# Designing a minibinder for a response regulator

This site poses a problem of mixed chemistry: acidic side chains, which are costly to pull out of water, lie beside greasy ones and a serine-bearing loop. The target is a two-component response regulator of unclassified family, possibly just one domain of it, and the binder is a helical protein of 69 residues.

Target sequence: MPEAKKILMVDDDAEDRMLMQDMFTEIGVPDVACYADSGETALHYLEDLPDDKLPSVILLDLNMPRLNGTQVLKILKQNEKLKDITVIIYSTSVNNIEKEQSLKLGAHSYVIKPSSYNGCIEKAKYFNSLCREGEEKN

Starting binder: PLDFSGAGGSRDAWLAAIARQFVAFAPEDRPKALDLYFALREAGSDEERVAELAREVLELARESERRQQ

The predicted pose of the binder on its target:
Amino acid sequence: MPEAKKILMVDDDAEDRMLMQDMFTEIGVPDVACYADSGETALHYLEDLPDDKLPSVILLDLNMPRLNGTQVLKILKQNEKLKDITVIIYSTSVNNIEKEQSLKLGAHSYVIKPSSYNGCIEKAKYFNSLCREGEEKN
Amino acid sequence: PLDFSGAGGSRDAWLAAIARQFVAFAPEDRPKALDLYFALREAGSDEERVAELAREVLELARESERRQQ
């Protein structure tokens, strides 16, 4: 996957990754994202990228084995190369302690995984819009 | 084509089958297919609810195939 991708989704749940890809396809941006199935894989991938190929948005699941999303977030925000990437926590449930911790560690926002088609479409549109915010408009 | 013959009565098997075959539904059927996916997740161990939802998935799949051929 040598192409520059605007979005990296980090999530160990294969169905959630497939659904997100399907939603990006539904909204007309099938190539906007790439996917990592673990925190370790995500960090290795990001460290190997040239700076101009870094994603502008990371969607980060919290509940992953071994290296959980909070640990990944901390590592990202302490890394001089990676700290300015927008990180959105993408979680299945509301946990105010985890939400507050994530925001204090530098997450841009905390988004609850939707449970409907319309919700999934709206979140995919939102994530796509965030990765486009840095693009110049006249 | 859509094929749910291997899903049986297991909620998790139905969830996996919908996820793998999502793009095989006709575009106009995909909203309902995903909403049925989420309803199956919410059903938990409620076997009667899972059976009802599985029947709805099969009905949607049959209609979706008719739309496409």
């Amino acid at each position: 996957m040598p192409e520059a991708k605007k979005i990296l989704m980090v999530d160990d749940d294969a169905e959630d990754r497939m659904l997100m890809q399907d939603m990006f396809t539904e909204i007309g941006v099938p190539d906007v994202a790439c996917y990592a199935d673990s925190g370790e894989t995500a960090l290795h991938y990001l460290e190997d990228l040239p700076d101009d190929k870094l994603p502008s948005v990371i969607l980060l699941d919290l509940n992953m084995p071994r290296l959980n999303g909070t640990q990944v977030l901390k590592i990202l925000k302490q890394n001089e190369k990676l700290k300015d990437i927008t990180v959105i926590i993408y979680s299945t449930s509301v946990n105010n302690i985890e939400k507050e911790q994530s925001l204090k560690l530098g997450a841009h926002s905390y988004v609850i995984k939707p449970s409907s088609y319309n919700g999934c479409i709206e979140k995919a549109k939102y994530f796509n819009s965030l990765c486009r915010e840095g693009e110049e408009k006249n | 084509p859509l094929d749910f013959s291997g899903a049986g009565g297991s909620r998790d098997a139905w969830l996996a089958a919908i996820a793998r075959q999502f793009v095989a539904f006709a575009p106009e059927d995909r909203p309902k297919a995903l909403d049925l996916y989420f309803a199956l997740r919410e059903a938990g161990s409620d076997e009667e609810r899972v059976a009802e939802l599985a029947r709805e998935v099969l009905e949607l799949a049959r209609e979706s195939e008719r739309r496409q051929q």

Every structure and effect on binding here is computed by a predictive model, not measured. Each step makes one swap in the template, meaning the best binder so far, and only a swap that improves on it is carried forward.

## Helix 2 and the surface beneath it

Q: Step 1 puts isoleucine in place of Pro31, which rests on the target's Tyr117. Should I worry about binding?

A: Yes, it is predicted to worsen sharply. No reliable bound arrangement emerges. Proline's compact ring may suit this spot near the start of the helix.

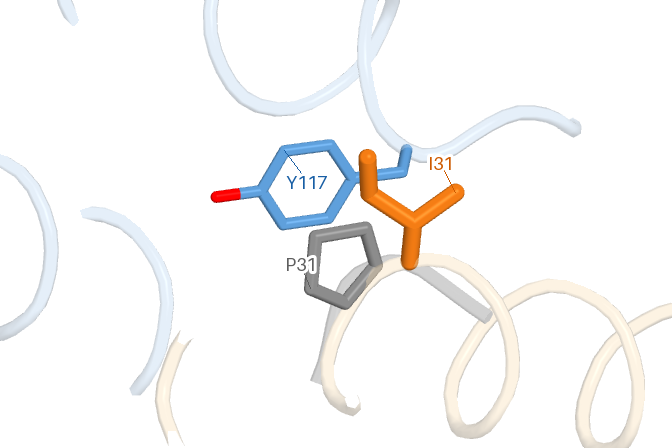
Isoleucine (orange, new) in place of Pro31 (gray, old), with the target's Tyr117 in blue. Throughout, dashed lines are the polar contacts of just the one model drawn; the text goes by what most predictions agree on, which may be fewer bonds.

Q: Step 2 puts isoleucine in place of Phe38, which lies against the target's Ser115, Ser116 and Cys120. Is binding better or worse?

A: Much worse, by prediction, and the binder cannot be placed with confidence. A branched side chain probably cannot cover the loop as a flat ring does.

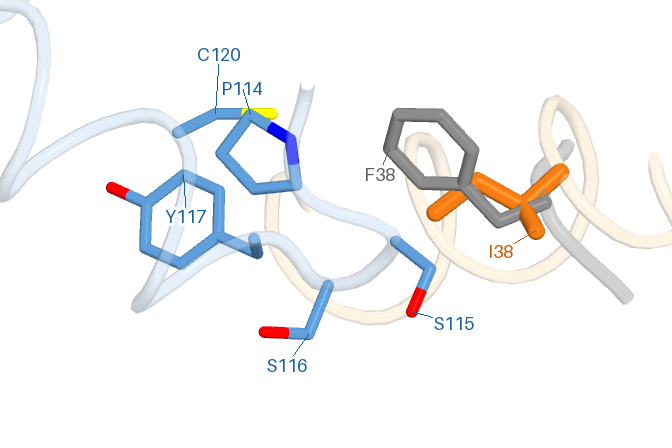
Isoleucine in place of Phe38, with the target's Ser115, Ser116 and Cys120.

Q: Step 3 puts tyrosine in place of Arg30, which forms a salt bridge with the target's Glu26. Is affinity lost or gained?

A: A large loss is predicted, with no trustworthy docking. The likely cause is that neutral tyrosine cannot supply the charge that pairs with glutamate.

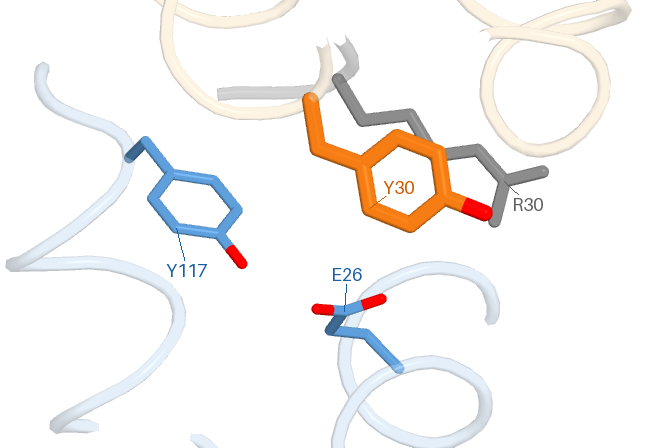
Tyrosine in place of Arg30, with the target's Glu26 and Tyr117.

Q: Step 4 puts proline in place of Arg41, the salt-bridge partner of the target's Asp16. Could this wreck binding?

A: Yes, modelled binding falls steeply and the complex is uncertain. Proline both removes the charge and tends to disrupt a helix from within, so either effect could be responsible.

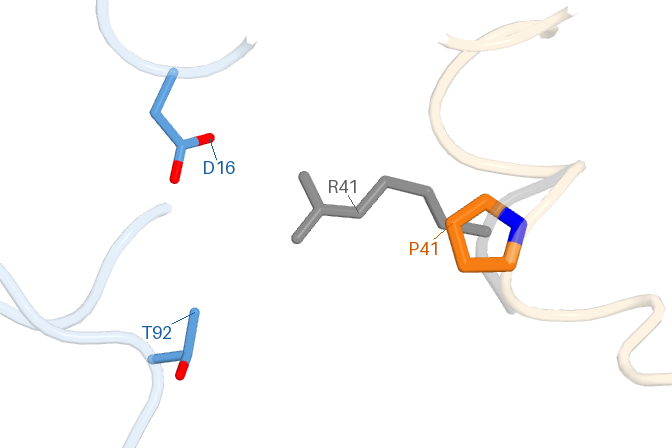
Proline in place of Arg41, with the target's Asp16 and Thr92.

Q: Step 5 puts alanine in place of Leu34, which nestles among the target's Leu19, Met23, Tyr117 and Cys120. Does it bind better or worse than the template?

A: Worse; predicted binding drops. Alanine reaches only Tyr117, probably leaving the hydrophobic patch underfilled. The binder's Tyr37 also loses its hydrogen bond to target Glu15, binder Ala19 shifts from Glu15 to target Met18, and binder Phe38 picks up target Leu19.

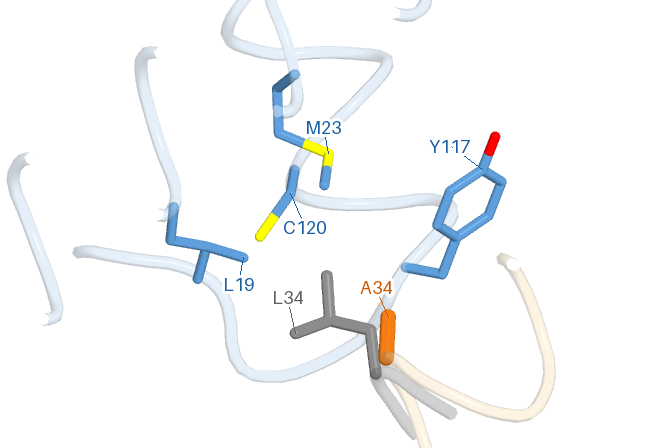
Alanine in place of Leu34, with the target's Leu19, Met23, Tyr117 and Cys120.

Q: Step 6 puts methionine in place of Pro31, against the target's Tyr117. Does affinity rise or fall?

A: It is expected to fall. Methionine still touches Tyr117, but the binder's Tyr37 no longer leans on target Glu15. A longer side chain may alter how the helix sits.

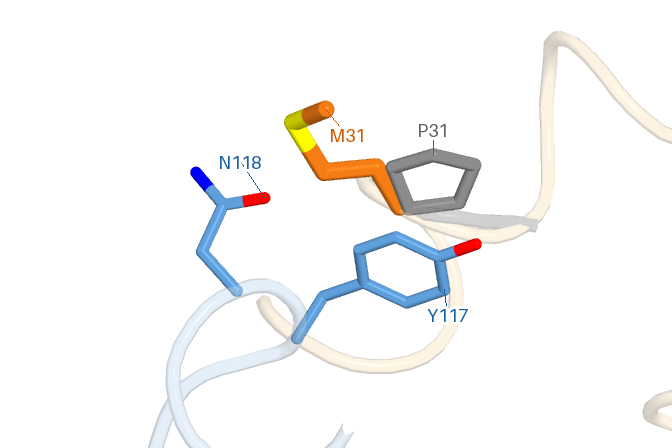
Methionine in place of Pro31, with the target's Tyr117 and Asn118.

Q: Step 7 puts serine in place of Phe38, the ring covering the target's Ser115, Ser116 and Cys120. Is that cause for concern?

A: Yes, predicted binding is far weaker, with no dependable placement. Although the loop carries polar side chains, it seems to need a broad packing surface, which serine lacks.

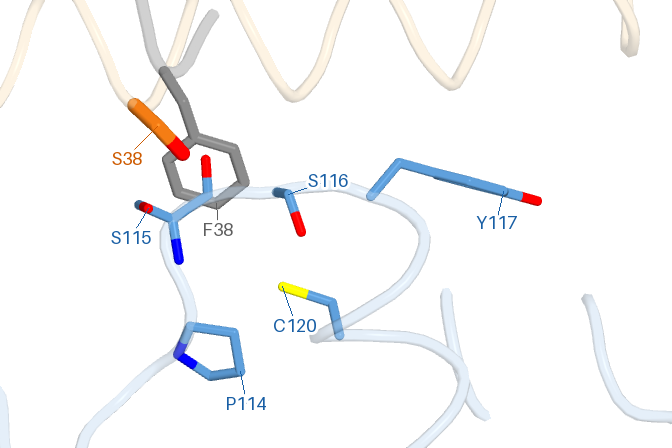
Serine in place of Phe38, with the target's Ser115, Ser116 and Cys120.

Q: Step 8 puts leucine in place of Pro31, which contacts the target's Tyr117. Would this be a better or worse variant to order?

A: Far worse, as modelled, and its position on the target is unresolved. Hydrophobic character alone apparently cannot replace proline's shape or backbone constraint.

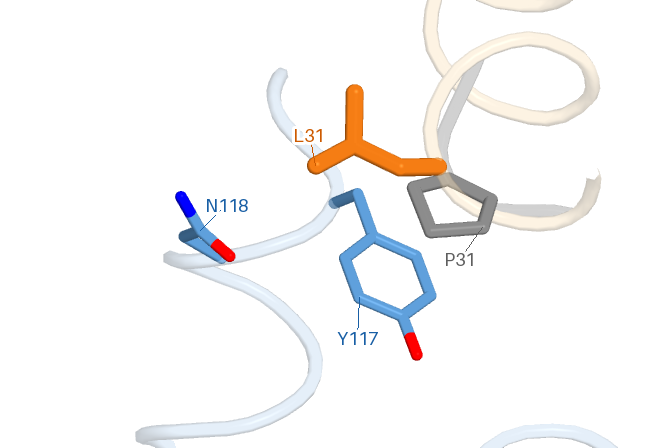
Leucine in place of Pro31, with the target's Tyr117 and Asn118.

Q: Step 9 puts phenylalanine in place of Leu34, amid the target's Leu19, Met23, Tyr117 and Cys120. Does it gain or lose affinity?

A: It loses a great deal of predicted affinity. The ring keeps those neighbours and adds target Ser116, but the binder's Tyr37 and Ala19 let go of target Glu15, with Ala19 moving to target Met18. Since alanine also disturbs the Glu15 contacts, leucine's size may be what seats the binder.

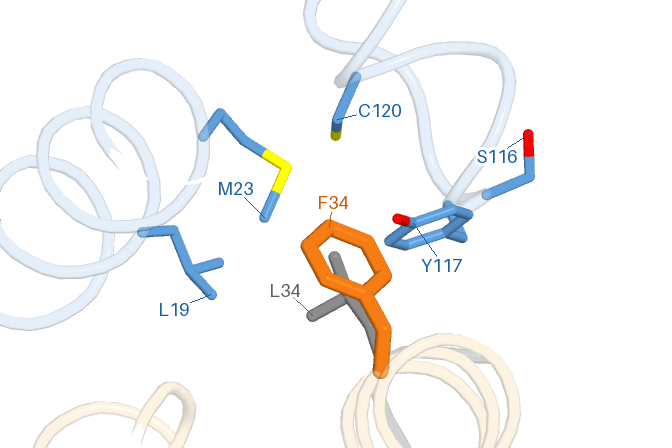
Phenylalanine in place of Leu34, with the target's Leu19, Met23, Ser116, Tyr117 and Cys120.

Q: Step 10 puts tyrosine in place of Asp35, which hydrogen-bonds to the backbone of the target's Tyr117. Should I be uneasy?

A: Yes, computed binding worsens greatly, leaving no credible complex. A short carboxylate is well suited to accepting a backbone hydrogen bond, and tyrosine probably cannot match that geometry.

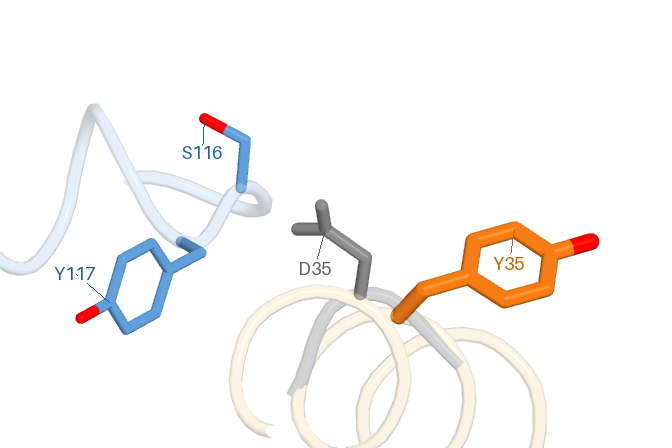
Tyrosine in place of Asp35, with the target's Ser116 and Tyr117.

Q: Step 11 puts asparagine in place of Phe38, next to the target's Ser115, Ser116 and Cys120. Does binding improve or drop?

A: It drops heavily in the prediction, with no settled binding mode. Together with isoleucine and serine, this suggests that the large aromatic face is what matters.

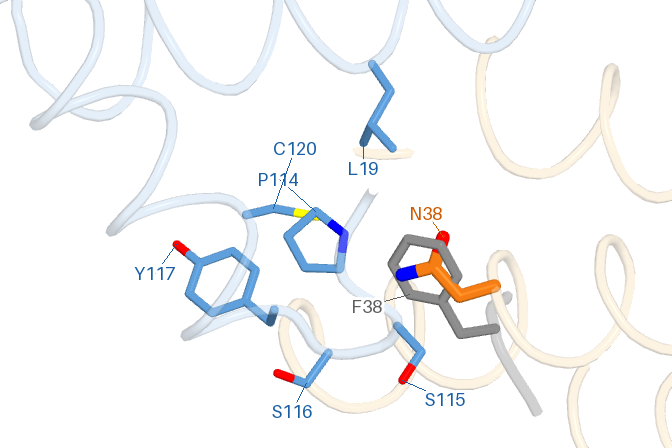
Asparagine in place of Phe38, with the target's Leu19, Ser115, Ser116 and Cys120.

Q: Step 12 puts phenylalanine in place of Asp35, the hydrogen-bond partner of the target's Tyr117 backbone. Is affinity gained or lost?

A: Much of the predicted affinity is lost, and the docking is doubtful. This side chain has no hydrogen-bonding group, which fits the idea that aspartate serves as a polar anchor.

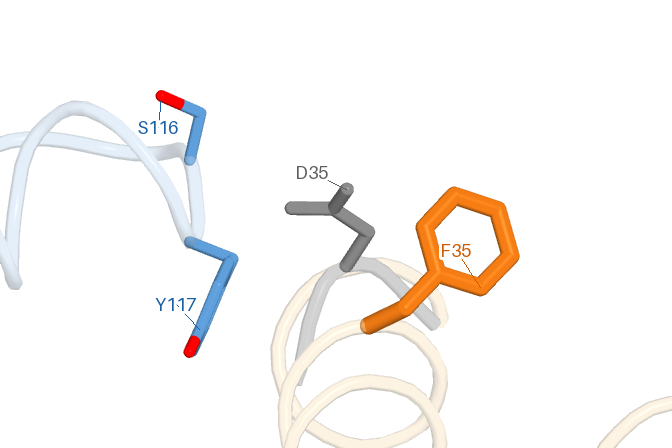
Phenylalanine in place of Asp35, with the target's Ser116 and Tyr117.

Q: Step 13 puts tryptophan in place of Arg30, which pairs with the target's Glu26. Might binding suffer?

A: Yes, it is predicted to suffer badly, and no convincing complex forms. As with tyrosine, aromatic bulk appears to be no substitute for the salt bridge.

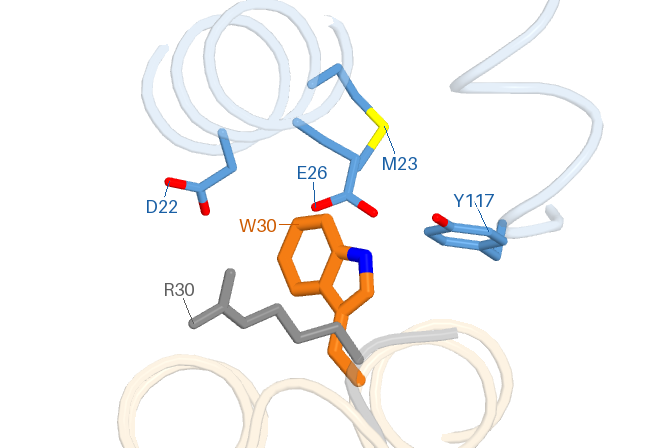
Tryptophan in place of Arg30, with the target's Asp22, Met23, Glu26 and Tyr117.

## The rim of the interface and helix 3

Q: Step 14 puts lysine in place of Ala16, a helix 1 residue that grazes the target's Glu15. Better or worse than the template?

A: Worse; modelled binding declines. Lysine also only grazes Glu15, while the binder's Ala19 loses its packing there and Tyr37 its hydrogen bond. The new charge may be poorly placed for a salt bridge.

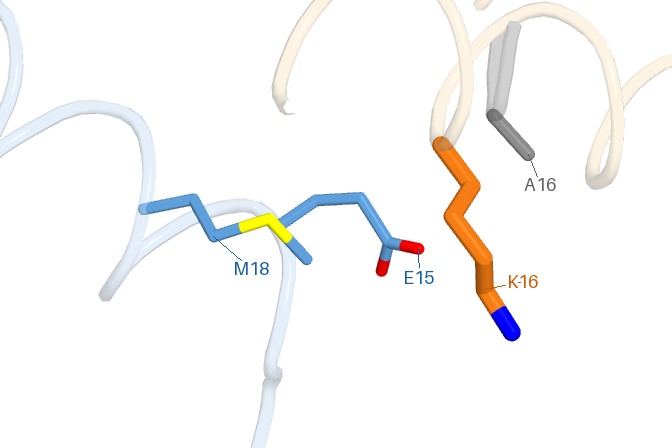
Lysine in place of Ala16, with the target's Glu15 and Met18.

Q: Step 15 puts arginine in place of Ala54, on helix 3, with no lasting contact with the target. Does affinity rise or fall?

A: Predicted affinity rises, and this variant becomes the template. Arginine makes no consistent contact either, so the contacts do not explain the gain. Distant attraction to the acidic site or a steadier binder fold are possibilities.

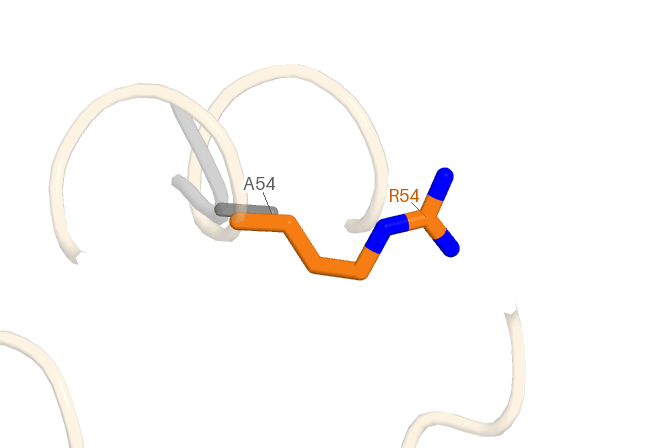
Arginine in place of Ala54, with no target residue near enough to draw.

## Helices 1 and 2 along the target's acidic helix

Q: Step 16 puts tyrosine in place of Val23, which brushes the target's Asp22 from helix 1. Should I fear for binding?

A: Yes, it is predicted to be far weaker than for the Arg54 template. Tyrosine presses against the target's Asp22 and Thr25 and hydrogen-bonds to its Glu26 and Asp22 backbone. These added contacts do not explain the loss, though shielding acidic groups from water may carry a cost.

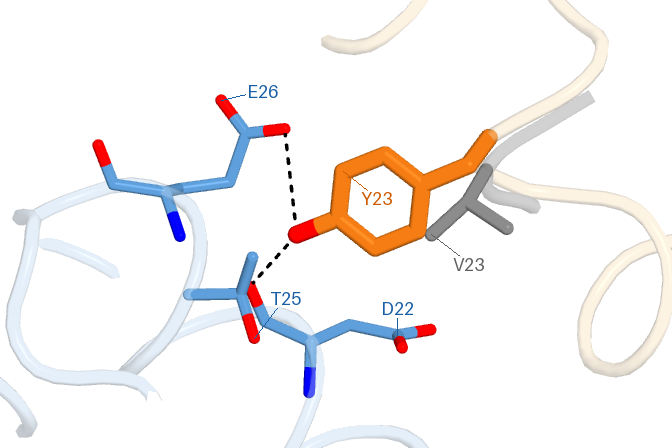
Tyrosine in place of Val23, with the target's Asp22, Thr25 and Glu26.

Q: Step 17 puts lysine in place of Phe22, on helix 1, which in this template lies across the target's Asp22, Met23, Glu26 and Tyr117. Is binding better or worse?

A: Far worse, as computed. Lysine forms a salt bridge with Asp22, but the binder's Arg30 loses its bridge to Glu26, and binder Leu34 parts from target Met23 and Cys120. The ring probably supports the surrounding interface in a way that an ion pair cannot.

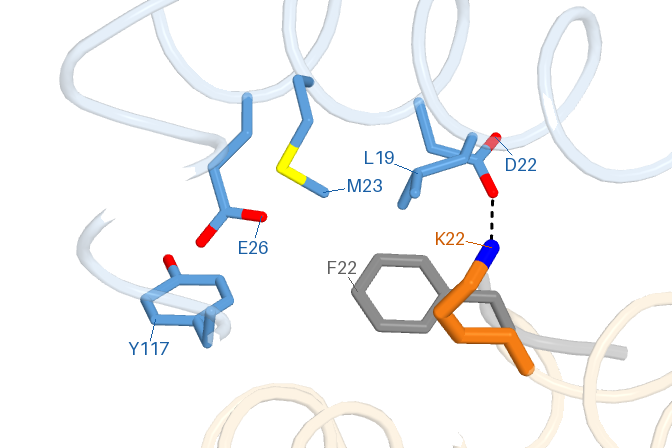
Lysine in place of Phe22, with the target's Leu19, Asp22, Met23, Glu26 and Tyr117.

Q: Step 18 puts tyrosine in place of Pro31, on helix 2 against the target's Tyr117. Does it lose or gain affinity?

A: It is expected to lose a lot. Tyrosine still meets Tyr117, so the contacts give no clear reason. All four larger replacements fare worse, suggesting a preference for proline's compactness or rigidity.

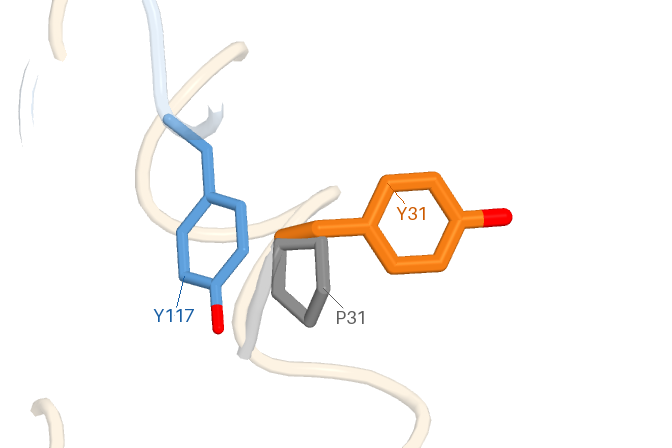
Tyrosine in place of Pro31, with the target's Tyr117.

Q: Step 19 puts lysine in place of Leu15, a helix 1 residue in only faint contact with the target's Glu15. Could this damage binding?

A: No, it is predicted to enhance it, and the swap joins Arg54 in the template. Lysine forms a salt bridge with Glu15. Binder Ala16 loses a backbone hydrogen bond to that glutamate, and binder Arg41 its bridge to target Asp16, but the new pairing apparently outweighs both. Unlike position 16, this position seems to aim lysine at the acid.

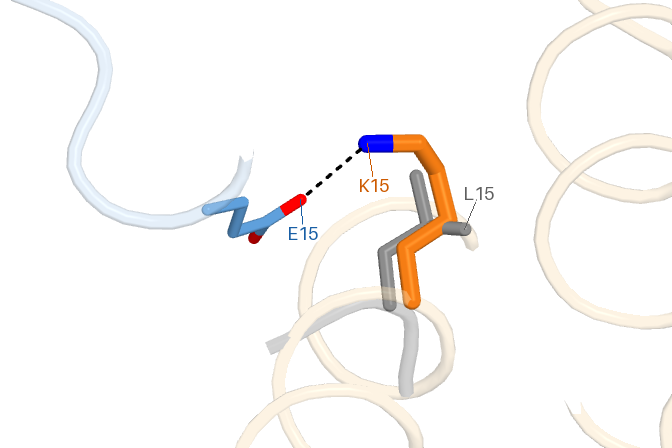
Lysine in place of Leu15, with the target's Glu15.

## The whole interface

The best design carries lysine in place of Leu15 and arginine in place of Ala54. It is predicted to bind far better than the starting binder, with a confidently modelled interface.

Final binder: PLDFSGAGGSRDAWKAAIARQFVAFAPEDRPKALDLYFALREAGSDEERVAELRREVLELARESERRQQ

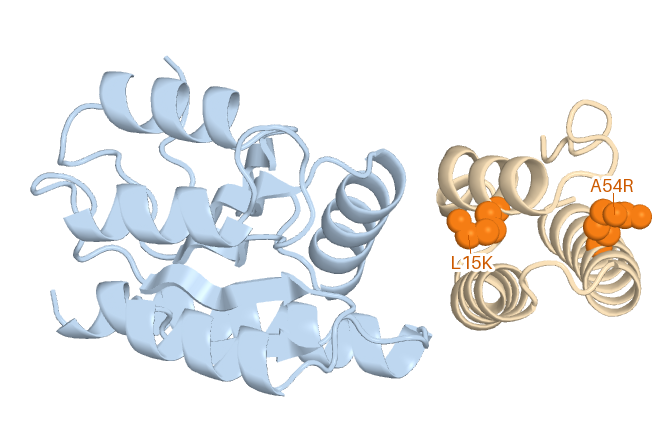
The final complex, with the target pale blue, the binder pale orange and the changed side chains, Lys15 and Arg54, as orange spheres.

The predictions favor a closely fitted hydrophobic centre. On the binder, that means a medium-sized Leu34 for the patch around target Leu19 and Met23, a compact Pro31 against target Tyr117, an aromatic Phe22 over target Met23 and its acidic neighbours, and an aromatic Phe38 over the serine loop.

Around that centre, they favor well-placed polar groups: binder Lys15 and Tyr37 for target Glu15, binder Arg30 for target Glu26, and binder Asp35 for the target's Tyr117 backbone. Binder Arg41 ends up hydrogen-bonded to target Ser115, and Arg54 helps from outside the interface.

They disfavor resizing the binder's central residues, trading its rings for smaller or charged side chains, replacing its polar anchors with aromatics, and placing lysine at 16, tyrosine at 23 or proline at 41. An added contact or charge is favored only where the central packing survives.